Swap notes: a 63-residue minibinder against an actinomycete carbohydrate-binding protein

The residue that stands out at this site is a phenylalanine in one of the target's strands. More of the starting binder rested against it than against any other target residue, with side chains arriving from two strands, a helix and the chain's tail. The target is a carbohydrate-binding protein from Actinomycetes, and the sequence shown may be one domain of it. Structures and outcomes here were both computed: the verdicts rest on predicted interfaces, not on measured affinities, and whether any of these designs really binds is unknown.

Target sequence: MGNSRAGGSHKLGCACRWGPTRSAAPPSEQTLKFRVTDGAANDEVSVHVTVRPHGTPVGEKVEAEAYVAQHGWIDGGANFIESNASASGGKNVGWTAAGNWLQYRVDVAEAGTDDVELRAANGTGAVATDAVSLRDASGAVLAKVSVPDTGGWATYQSIHAQVTVPAGDQVITLFCETGGFNLDYLRLTTP

Starting binder sequence: MIELEGKLTKENGISTLVIEFEDPKTKKKDSITIKADEFTPEVIEFVIESLKMVFKGSKVEYI

Modelled complex:
């Protein structure tokens, strides 16, 4: 089954040891801690997102596997980046489900309305209606698109929408309103 | 109030933070993954904002 098949032993974020240091090899794992206090958010949210590395310039392809953040794929992303010879870069995001999302960095030279090409496959036999919302860093919906029946989990089509984005280093959220598609890449272009 | 632990590893020049948790409202297992070249204070703020998308209405602090 196309979308159900795991393609590789490792996903994006593949391991490499740090190069030699002046001393012992660096730790292979560190623990970071966060405190979540429900119902205590009374501060104005100051969104000052400076994401590194540099975002992908408008005009260039952002492979689906090149996300800077994901939520919802239970195994930390290990199995949802699938090998797929028909996909750009040989990989796709599969196992989409409602509530899952991916974040991508894009470097926007000039504020304005851009075309977004979303390359997706859908082997279910039915349109995935309103399957994807593209959102800005604040969560505001920039566009919502349906994924047509493409006739297979490795049969990709380009779906186009318009998004209005400010200039600068932007984070675009691809939010799955439904499952039922594979994602190959996205690309913003100026009209 | 809950405390989340993330496991930070670095491979192939990319640092990956994986936070696994149980959603306190739905009791469903969930996770968030953040990738960066280096986990700077700016990236930590990005992690906090990403967690706020998951835990709407909550204050999120790096401890």
């Amino acid at each position: 089954m196309g979308n159900s098949r795991a393609g590789g032993s490792h996903k994006l974020g593949c391991a490499c040891r740090w190069g030699p240091t002046r001393s012992a090899a660096p730790p292979s794992e560190q623990t970071l801690k966060f405190r979540v206090t429900d119902g205590a958010a009374n501060d104005e949210v100051s969104v000052h997102v400076t994401v590194r590395p540099h975002g992908t310039p408008v005009g260039e392809k952002v492979e689906a596997e090149a996300y800077v953040a994901q939520h919802g794929w239970i195994d930390g992303g290990a199995n949802f980046i699938e090998s797929n010879a028909s996909a750009s870069g040989g990989k796709n995001v599969g196992w989409t489900a409602a509530g899952n999302w991916l974040q991508y960095r894009v470097d926007v030279a000039e504020a304005g309305t851009d075309d977004v090409e979303l390359r997706a496959a859908n082997g279910t036999g039915a349109v995935a209606t309103d399957a994807v919302s593209l959102r800005d860093a604040s969560g505001a919906v920039l566009a919502k698109v349906s994924v047509p029946d493409t006739g297979g989990w490795a049969t990709y089509q380009s779906i186009h929408a318009q998004v209005t984005v400010p200039a600068g280093d932007q984070v675009i959220t691809l939010f799955c309103e439904t499952g039922g598609f594979n994602l190959d890449y996205l690309r913003l272009t100026t009209p | 109030m809950i405390e989340l632990e993330g496991k930070l590893t670095k491979e192939n020049g990319i640092s990956t933070l994986v936070i696994e948790f149980e959603d306190p409202k739905t009791k469903k297992k969930d996770s968030i993954t953040i990738k960066a070249d280096e986990f700077t204070p700016e990236v930590i703020e990005f992690v906090i904002e990403s967690l706020k998308m998951v835990f709407k209405g909550s204050k999120v602090e790096y401890i």

That phenylalanine is the target's F34. In the starting model the binder's L17, I19, V47, I48, L51, Y62 and I63 all lay against it. The binder's first strand ran along the target's strand from Q30 to V36, joined by backbone hydrogen bonds, and its third strand paired with the stretch from V68 to G72. Its helix covered the ground between them, with F46 set among the target's V49, V68, A69, Q103 and V171. Charged and polar residues worked nearer the rim, where the binder's E3 and E61 met the target's R35, K7 met E29 and S58 met D38. Each candidate below was compared with the working design of its moment, which at first was this starting sequence.

The first candidate carried the swap Y62F. Y62 sits in the binder's fourth strand, where its ring rested on the target's L32 and F34. The Y62F variant was predicted to bind the target less avidly than the working design. The model did not place F62 with any certainty. The swap removes only a hydroxyl, so that group probably mattered, though the contacts do not show what it was doing. Y62 stayed.

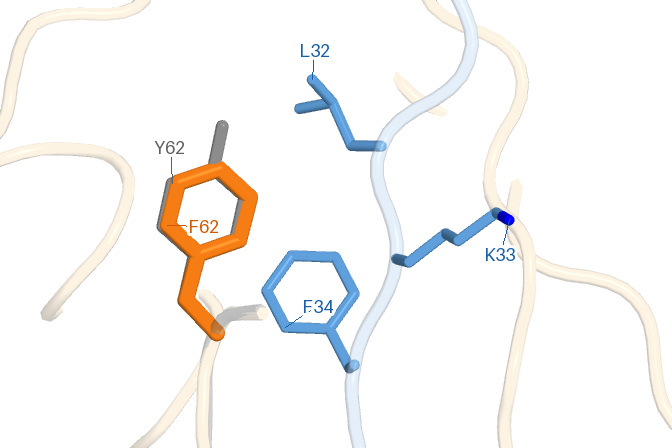
Close-up of Y62F laid onto the earlier design's pose, with the target's L32, K33 and F34; the old side chain is gray, the new one orange and the target's residues blue. Each close-up shows one of several predicted models, with close polar atoms joined by dashes; the text follows the consensus of the predictions, so the two can differ.

Another candidate changed the helix with S50N. S50 lay near the target's W101 and Q103 but made little contact with either. With S50N, this binder was predicted to grip the target far better. N50 formed a hydrogen bond to Q103, while nearby the binder's V54 came to rest on W101 and I32 moved from W101 to H71. A likely reason is that asparagine's longer polar side chain could reach a polar partner that serine did not. S50N was carried forward into the working design.

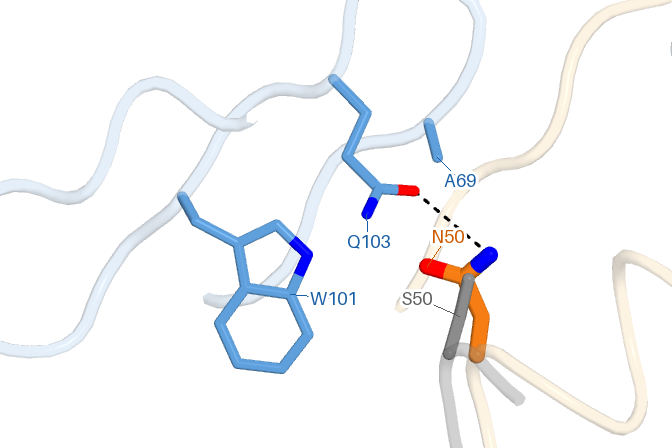
Close-up of S50N with the target's A69, W101 and Q103.

Two swaps then came together at the end of the first strand, L8F and K10E. L8 paired with Q30 of the target through its backbone and also covered Q30 and L32 with its side chain, while K10 only grazed S28. Grafting L8F and K10E onto the working design was predicted to loosen its grip on the target by a large margin. F8 kept the backbone pairing and its contact with Q30 but lost L32, E10 came no closer than a light brush with P26, and the neighboring T9 let go of E29. One swap added bulk and the other reversed a charge, yet the contacts do not explain so large a drop or say which swap caused it. Neither was kept.

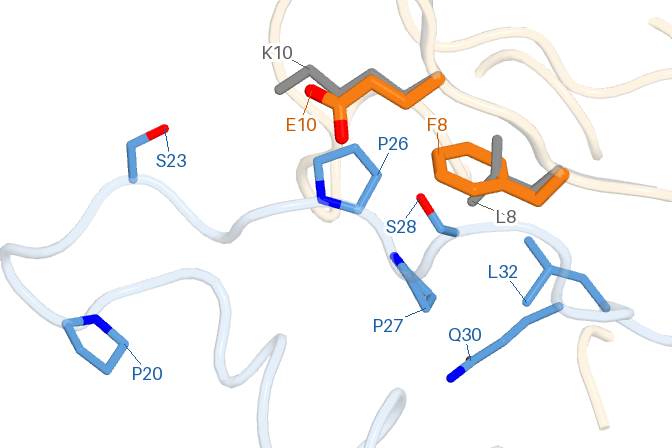
Close-up of L8F and K10E with the target's P20, S23, P26, P27, S28, Q30 and L32.

The swap S58F tested the fourth strand, where S58 made a hydrogen bond to the target's D38. The S58F variant was predicted to bind less avidly than the working design. F58 lay over V36, T37 and D38, so it touched more of the target, but the hydrogen bond was gone and the binder's I2 lost its contact with V36. Phenylalanine's side chain cannot hydrogen-bond to an aspartate as serine's can, which probably outweighed the added surface. S58 stayed.

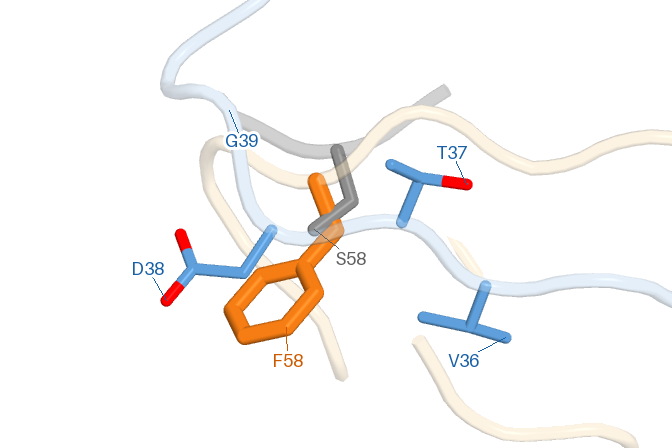
Close-up of S58F with the target's V36, T37, D38 and G39.

In the same strand, E61M replaced a glutamate that paired with the target's R35 through its backbone. With E61M, this binder was predicted to grip the target worse. M61 kept that backbone pairing, so the listed contacts did not change. The likeliest difference is charge: glutamate puts a negative group near a positively charged arginine, and methionine has none to offer. E61 stayed.

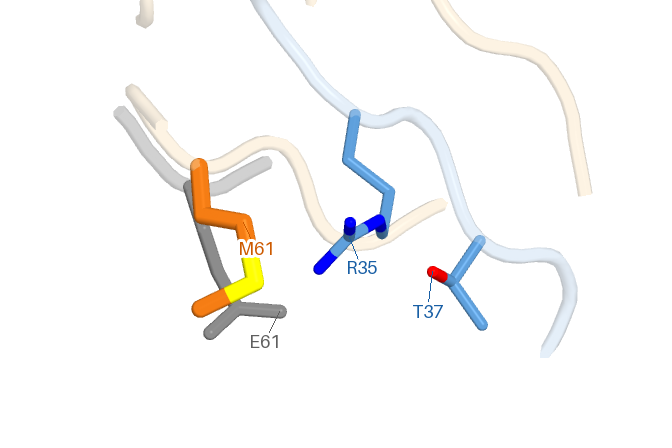
Close-up of E61M with the target's R35 and T37.

F46E went into the helix. F46 filled a mostly greasy patch made by the target's V51, V68 and A69, with Q103 beside it. Grafting F46E onto the working design was predicted to loosen its grip on the target badly. The binder shifted, and E46 turned to V49, T50 and R52, with hydrogen bonds to T50 and a salt bridge to R52. Elsewhere, the binder's I34 came away from A69 and V54 from W101. The new polar contacts apparently did not repay the loss of a large aromatic side chain from a hydrophobic patch. F46 stayed.

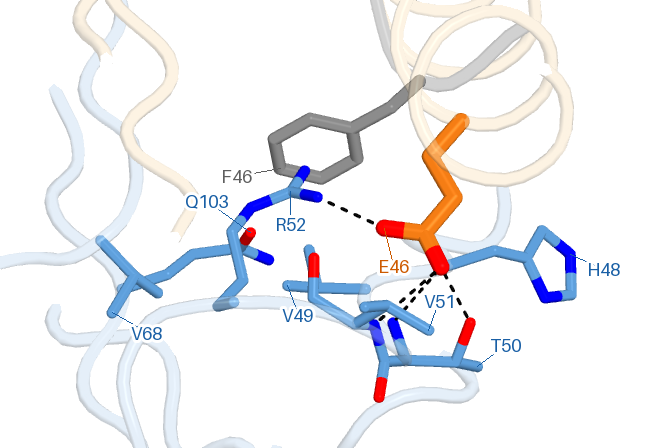
Close-up of F46E with the target's H48, V49, T50, V51, R52, V68 and Q103.

F46L was then paired with I48T, one helical turn's neighborhood changed at two points. F46 held the patch just described, and I48 rested on F34 of the target. The variant carrying F46L and I48T was predicted to bind far less avidly than the working design. Neither L46 nor T48 settled into a dependable position in the model. Leucine is smaller than phenylalanine and threonine more polar than isoleucine, so both swaps may have weakened the hydrophobic contact, but their shares cannot be separated. Both original residues stayed.

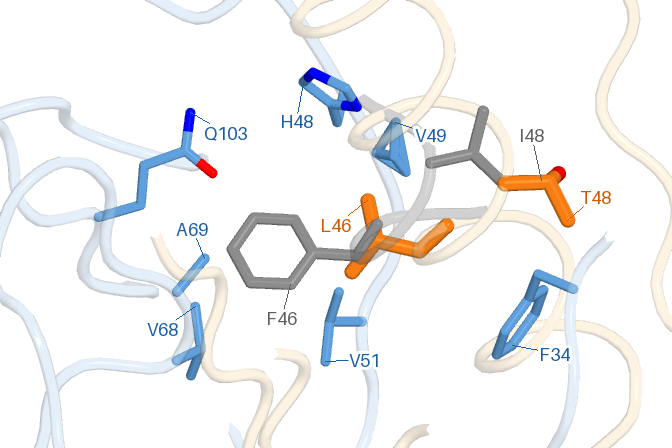
Close-up of F46L and I48T with the target's F34, H48, V49, V51, V68, A69 and Q103.

The next candidate joined E5H in the first strand to L51M in the helix. E5 lay along the target's T31 and K33, and L51 lay against F34. With E5H and L51M, this binder was predicted to grip the target about the same. H5 still touched T31 and K33 and M51 still touched F34, though the binder's I32 lost H71. Keeping the same neighbors probably explains the level result, with the caution that two opposite effects could have cancelled. The working design was left as it was.

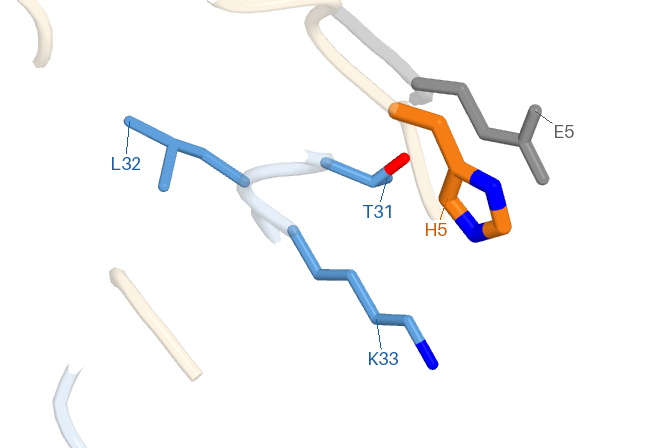
Close-up of E5H with the target's T31, L32 and K33.

I48M and I63F were also tried as a pair. I48 touched F34 of the target, while I63, near the chain's end, paired with K33 through its backbone and spread over K33, F34 and R35. Grafting I48M and I63F onto the working design was predicted to loosen its grip on the target. M48 still met F34, but F63 kept only the backbone pairing and its contact with R35. The binder's I2 also left V36, and F46 left V51. The narrower reach of F63 may be part of the reason, but the pair cannot be split. Both isoleucines stayed.

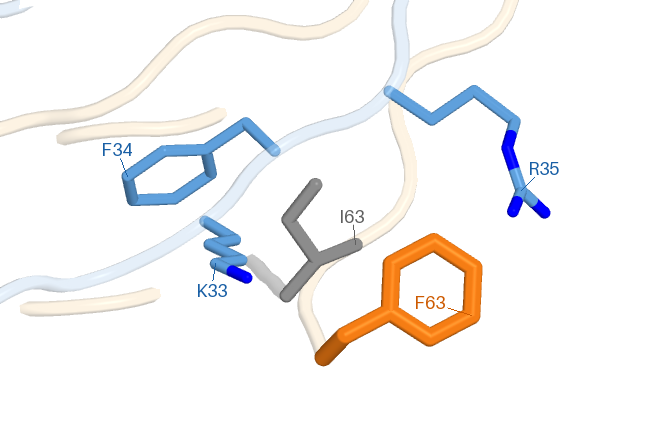
Close-up of I63F with the target's K33, F34 and R35.

V47I made a small change in the helix, adding one carbon to a side chain that rested on F34. The V47I variant was predicted to bind less avidly than the working design. I47 touched F34 just as V47 had, and the binder's F39 even picked up L32. The contacts do not explain the decline. The extra bulk may have fitted poorly, but that is only a guess. V47 stayed.

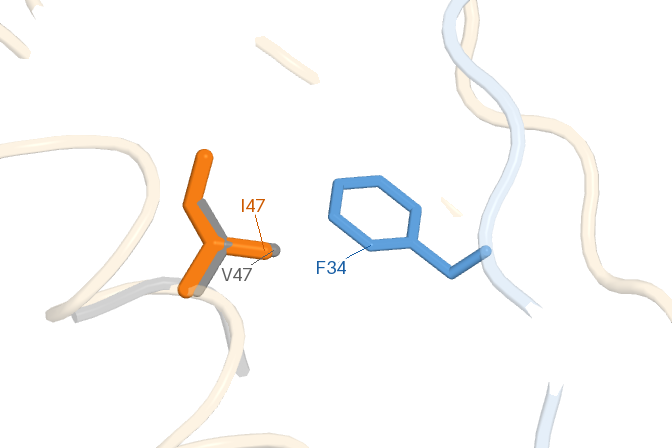
Close-up of V47I with the target's F34.

The pair S31N and K52I touched two separate places. S31, in the third strand, paired with the target's G72 through its backbone, and K52, in the helix, had no steady partner. With S31N and K52I, this binder was predicted to grip the target better. N31 kept the pairing with G72 and added side-chain hydrogen bonds to Q70 and to the backbone of W73, while I52 settled against N42. The binder shifted slightly on the target, and F46 lost V51. The extra polar contacts of N31 are a plausible reason, but K52I came with them, so the gain belongs to the pair. Both swaps were carried forward.

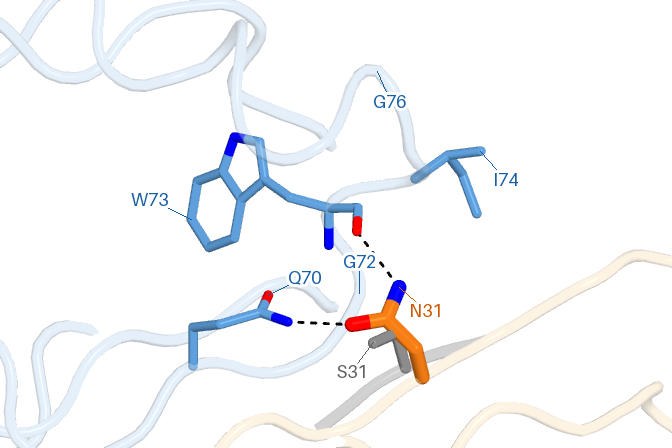
Close-up of S31N with the target's Q70, G72, W73, I74 and G76.

F46S and N50I came next as a pair in the helix. F46 now covered V68, A69 and Q103 of the target, and N50 hydrogen-bonded to both W101 and Q103. Grafting F46S and N50I onto the working design was predicted to loosen its grip on the target severely. S46 made a hydrogen bond to the backbone of H48, and I50 kept only a nonpolar contact with W101. The binder moved, and I34 lost A69. The pair gave up a large hydrophobic group and a hydrogen-bonding one, and either loss could have hurt. Both original residues were retained.

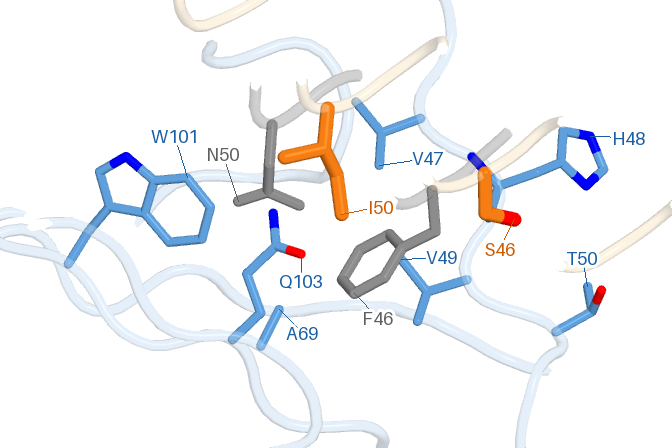
Close-up of F46S and N50I with the target's V47, H48, V49, T50, A69, W101 and Q103.

I2E and E49S were combined next. I2 paired with the target's V36 through its backbone, and E49, in the helix, only skimmed S46. The variant carrying I2E and E49S was predicted to bind more avidly than the working design. E2 kept the backbone pairing, and S49 sat lightly near V47 and A137. Around them, F46 gained V49 and the backbone of S58 formed a hydrogen bond to N42. A small serine may suit the helix's edge better than a charged glutamate with no partner, but this pair alone could not show that. Both swaps were carried forward.

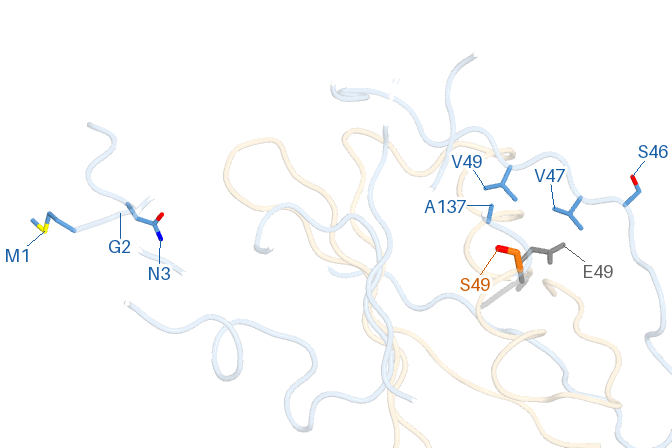
Close-up of E49S with the target's M1, G2, N3, S46, V47, V49 and A137.

N31I returned to the third strand, replacing the asparagine that hydrogen-bonded to Q70 and to the backbone of W73 while pairing with G72. With N31I, this binder was predicted to grip the target far worse. The model gave I31 no reliable placement. Isoleucine's side chain cannot form hydrogen bonds, so losing that polar network is the probable cause. N31 stayed.

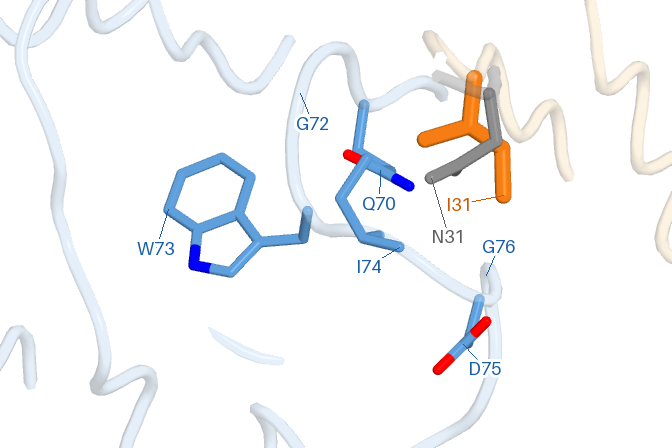
Close-up of N31I with the target's Q70, G72, W73, I74, D75 and G76.

E2I put the original isoleucine back at the start of the first strand, where E2 held V36 through its backbone alone. Grafting E2I onto the working design was predicted to leave its grip on the target about unchanged. I2 kept the pairing and added side-chain contact with V36, while the backbone bond from S58 to N42 disappeared. Since E49S was still in place, the earlier gain from the pair probably owed more to E49S than to I2E. The working design kept E2.

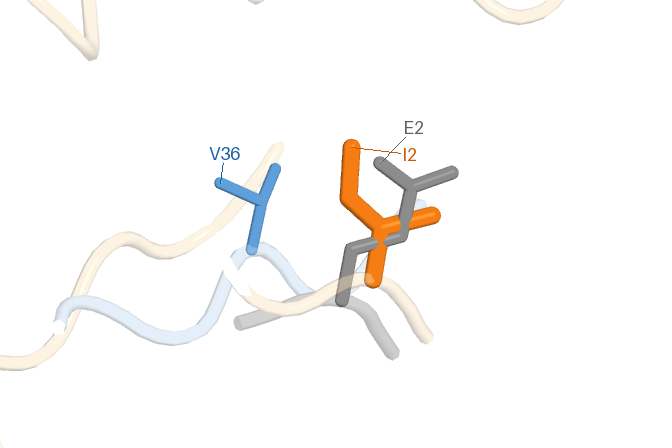
Close-up of E2I with the target's V36.

N50I was also tried with S58A. N50 hydrogen-bonded to W101 and Q103, and S58 to D38, with a further bond from its backbone to N42. The variant carrying N50I and S58A was predicted to bind far less avidly than the working design. I50 met only W101, and A58 grazed V36, T37 and G39. The binder's E61 gained a salt bridge with R35, but I34 lost A69 and F46 lost V68. Both swaps removed a side chain able to hydrogen-bond, which fits the decline without dividing the blame. N50 and S58 stayed.

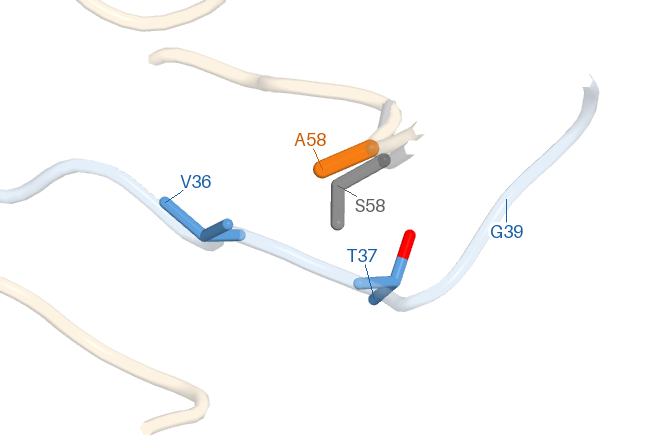
Close-up of S58A, with the old binder laid onto the new pose and the target's V36, T37 and G39.

F46T was a single swap at the helix position that covered V49, V68, A69, Q103 and V171. With F46T, this binder was predicted to grip the target far worse. T46 made a hydrogen bond to the backbone of H48 and touched H48 and V49, leaving the rest of the patch uncovered. Threonine is probably too small and too polar to replace the phenylalanine ring here. F46 stayed.

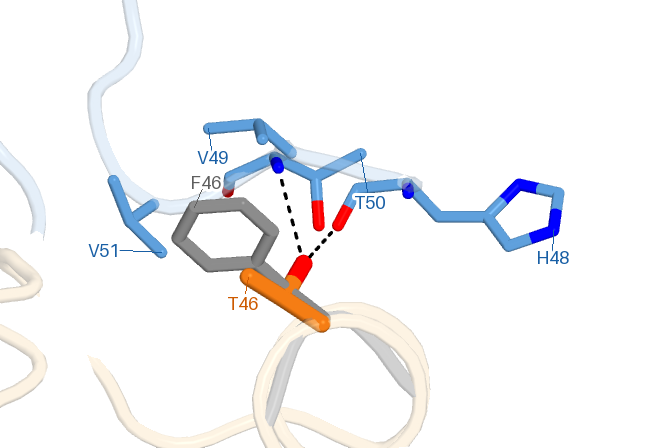
Close-up of F46T, with the old binder laid onto the new pose and the target's H48, V49, T50 and V51.

M1H changed the binder's first residue, which lay against the target's R35. Grafting M1H onto the working design was predicted to leave its grip on the target about unchanged. H1 still touched R35 and added T37. At this loose end of the chain, the extra contact seemingly counted for little. M1 stayed.

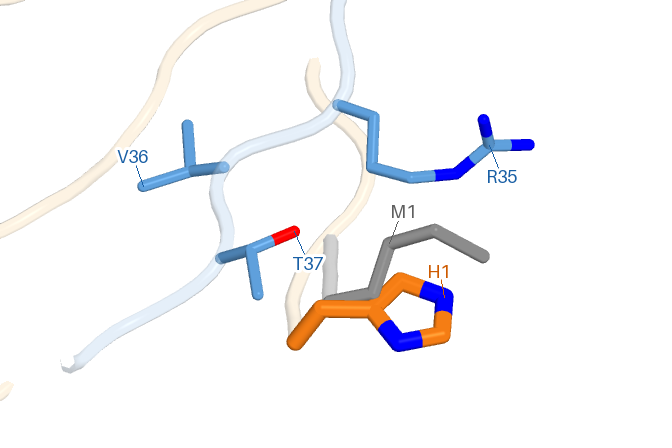
Close-up of M1H with the target's R35, V36 and T37.

The overall best was therefore the working design that carried I2E, S31N, E49S, S50N and K52I. It was predicted to bind far better than the starting design.

Final binder sequence: MEELEGKLTKENGISTLVIEFEDPKTKKKDNITIKADEFTPEVIEFVISNLIMVFKGSKVEYI

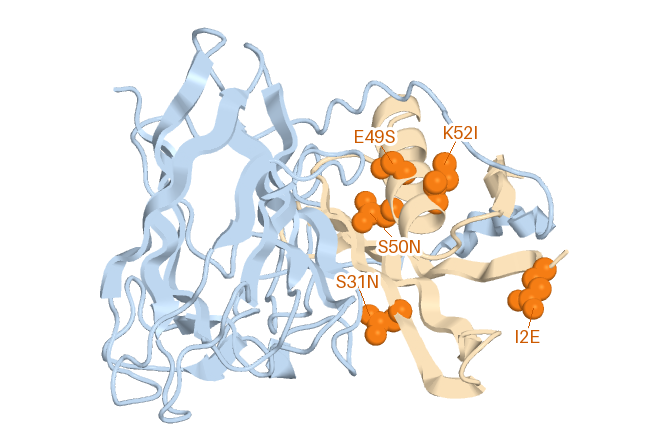
The whole final complex, with the target in pale blue, the binder in pale orange and the side chains that differ from the start as orange spheres.

What the predictions favor for this target is a greasy center with well-placed polar contacts around it. Position 46 of the binder wants a large aromatic side chain against the target's V49, V68 and A69. Glutamate and threonine each cost a great deal there on their own, and leucine and serine did badly in company with other swaps. Facing F34, the helix wants modest hydrophobic residues, and even V47I was predicted to weaken the grip. Y62 is best left as tyrosine.

Around that center, the predictions favor asparagine at position 50, near W101 and Q103, and at position 31, near Q70 and W73. Isoleucine at 31 was costly alone, and at 50 it appeared only in failing pairs. Position 58 wants a small polar residue facing D38; phenylalanine fell short there, and alanine was tried only alongside N50I. Position 61 favors a negative charge near R35. Positions 1 and 2 looked tolerant, since their swaps changed little. The main things to avoid are polar or undersized side chains at 46 and greasy ones where the target offers hydrogen bonds. New contacts alone are a poor guide, because several weaker candidates gained some too.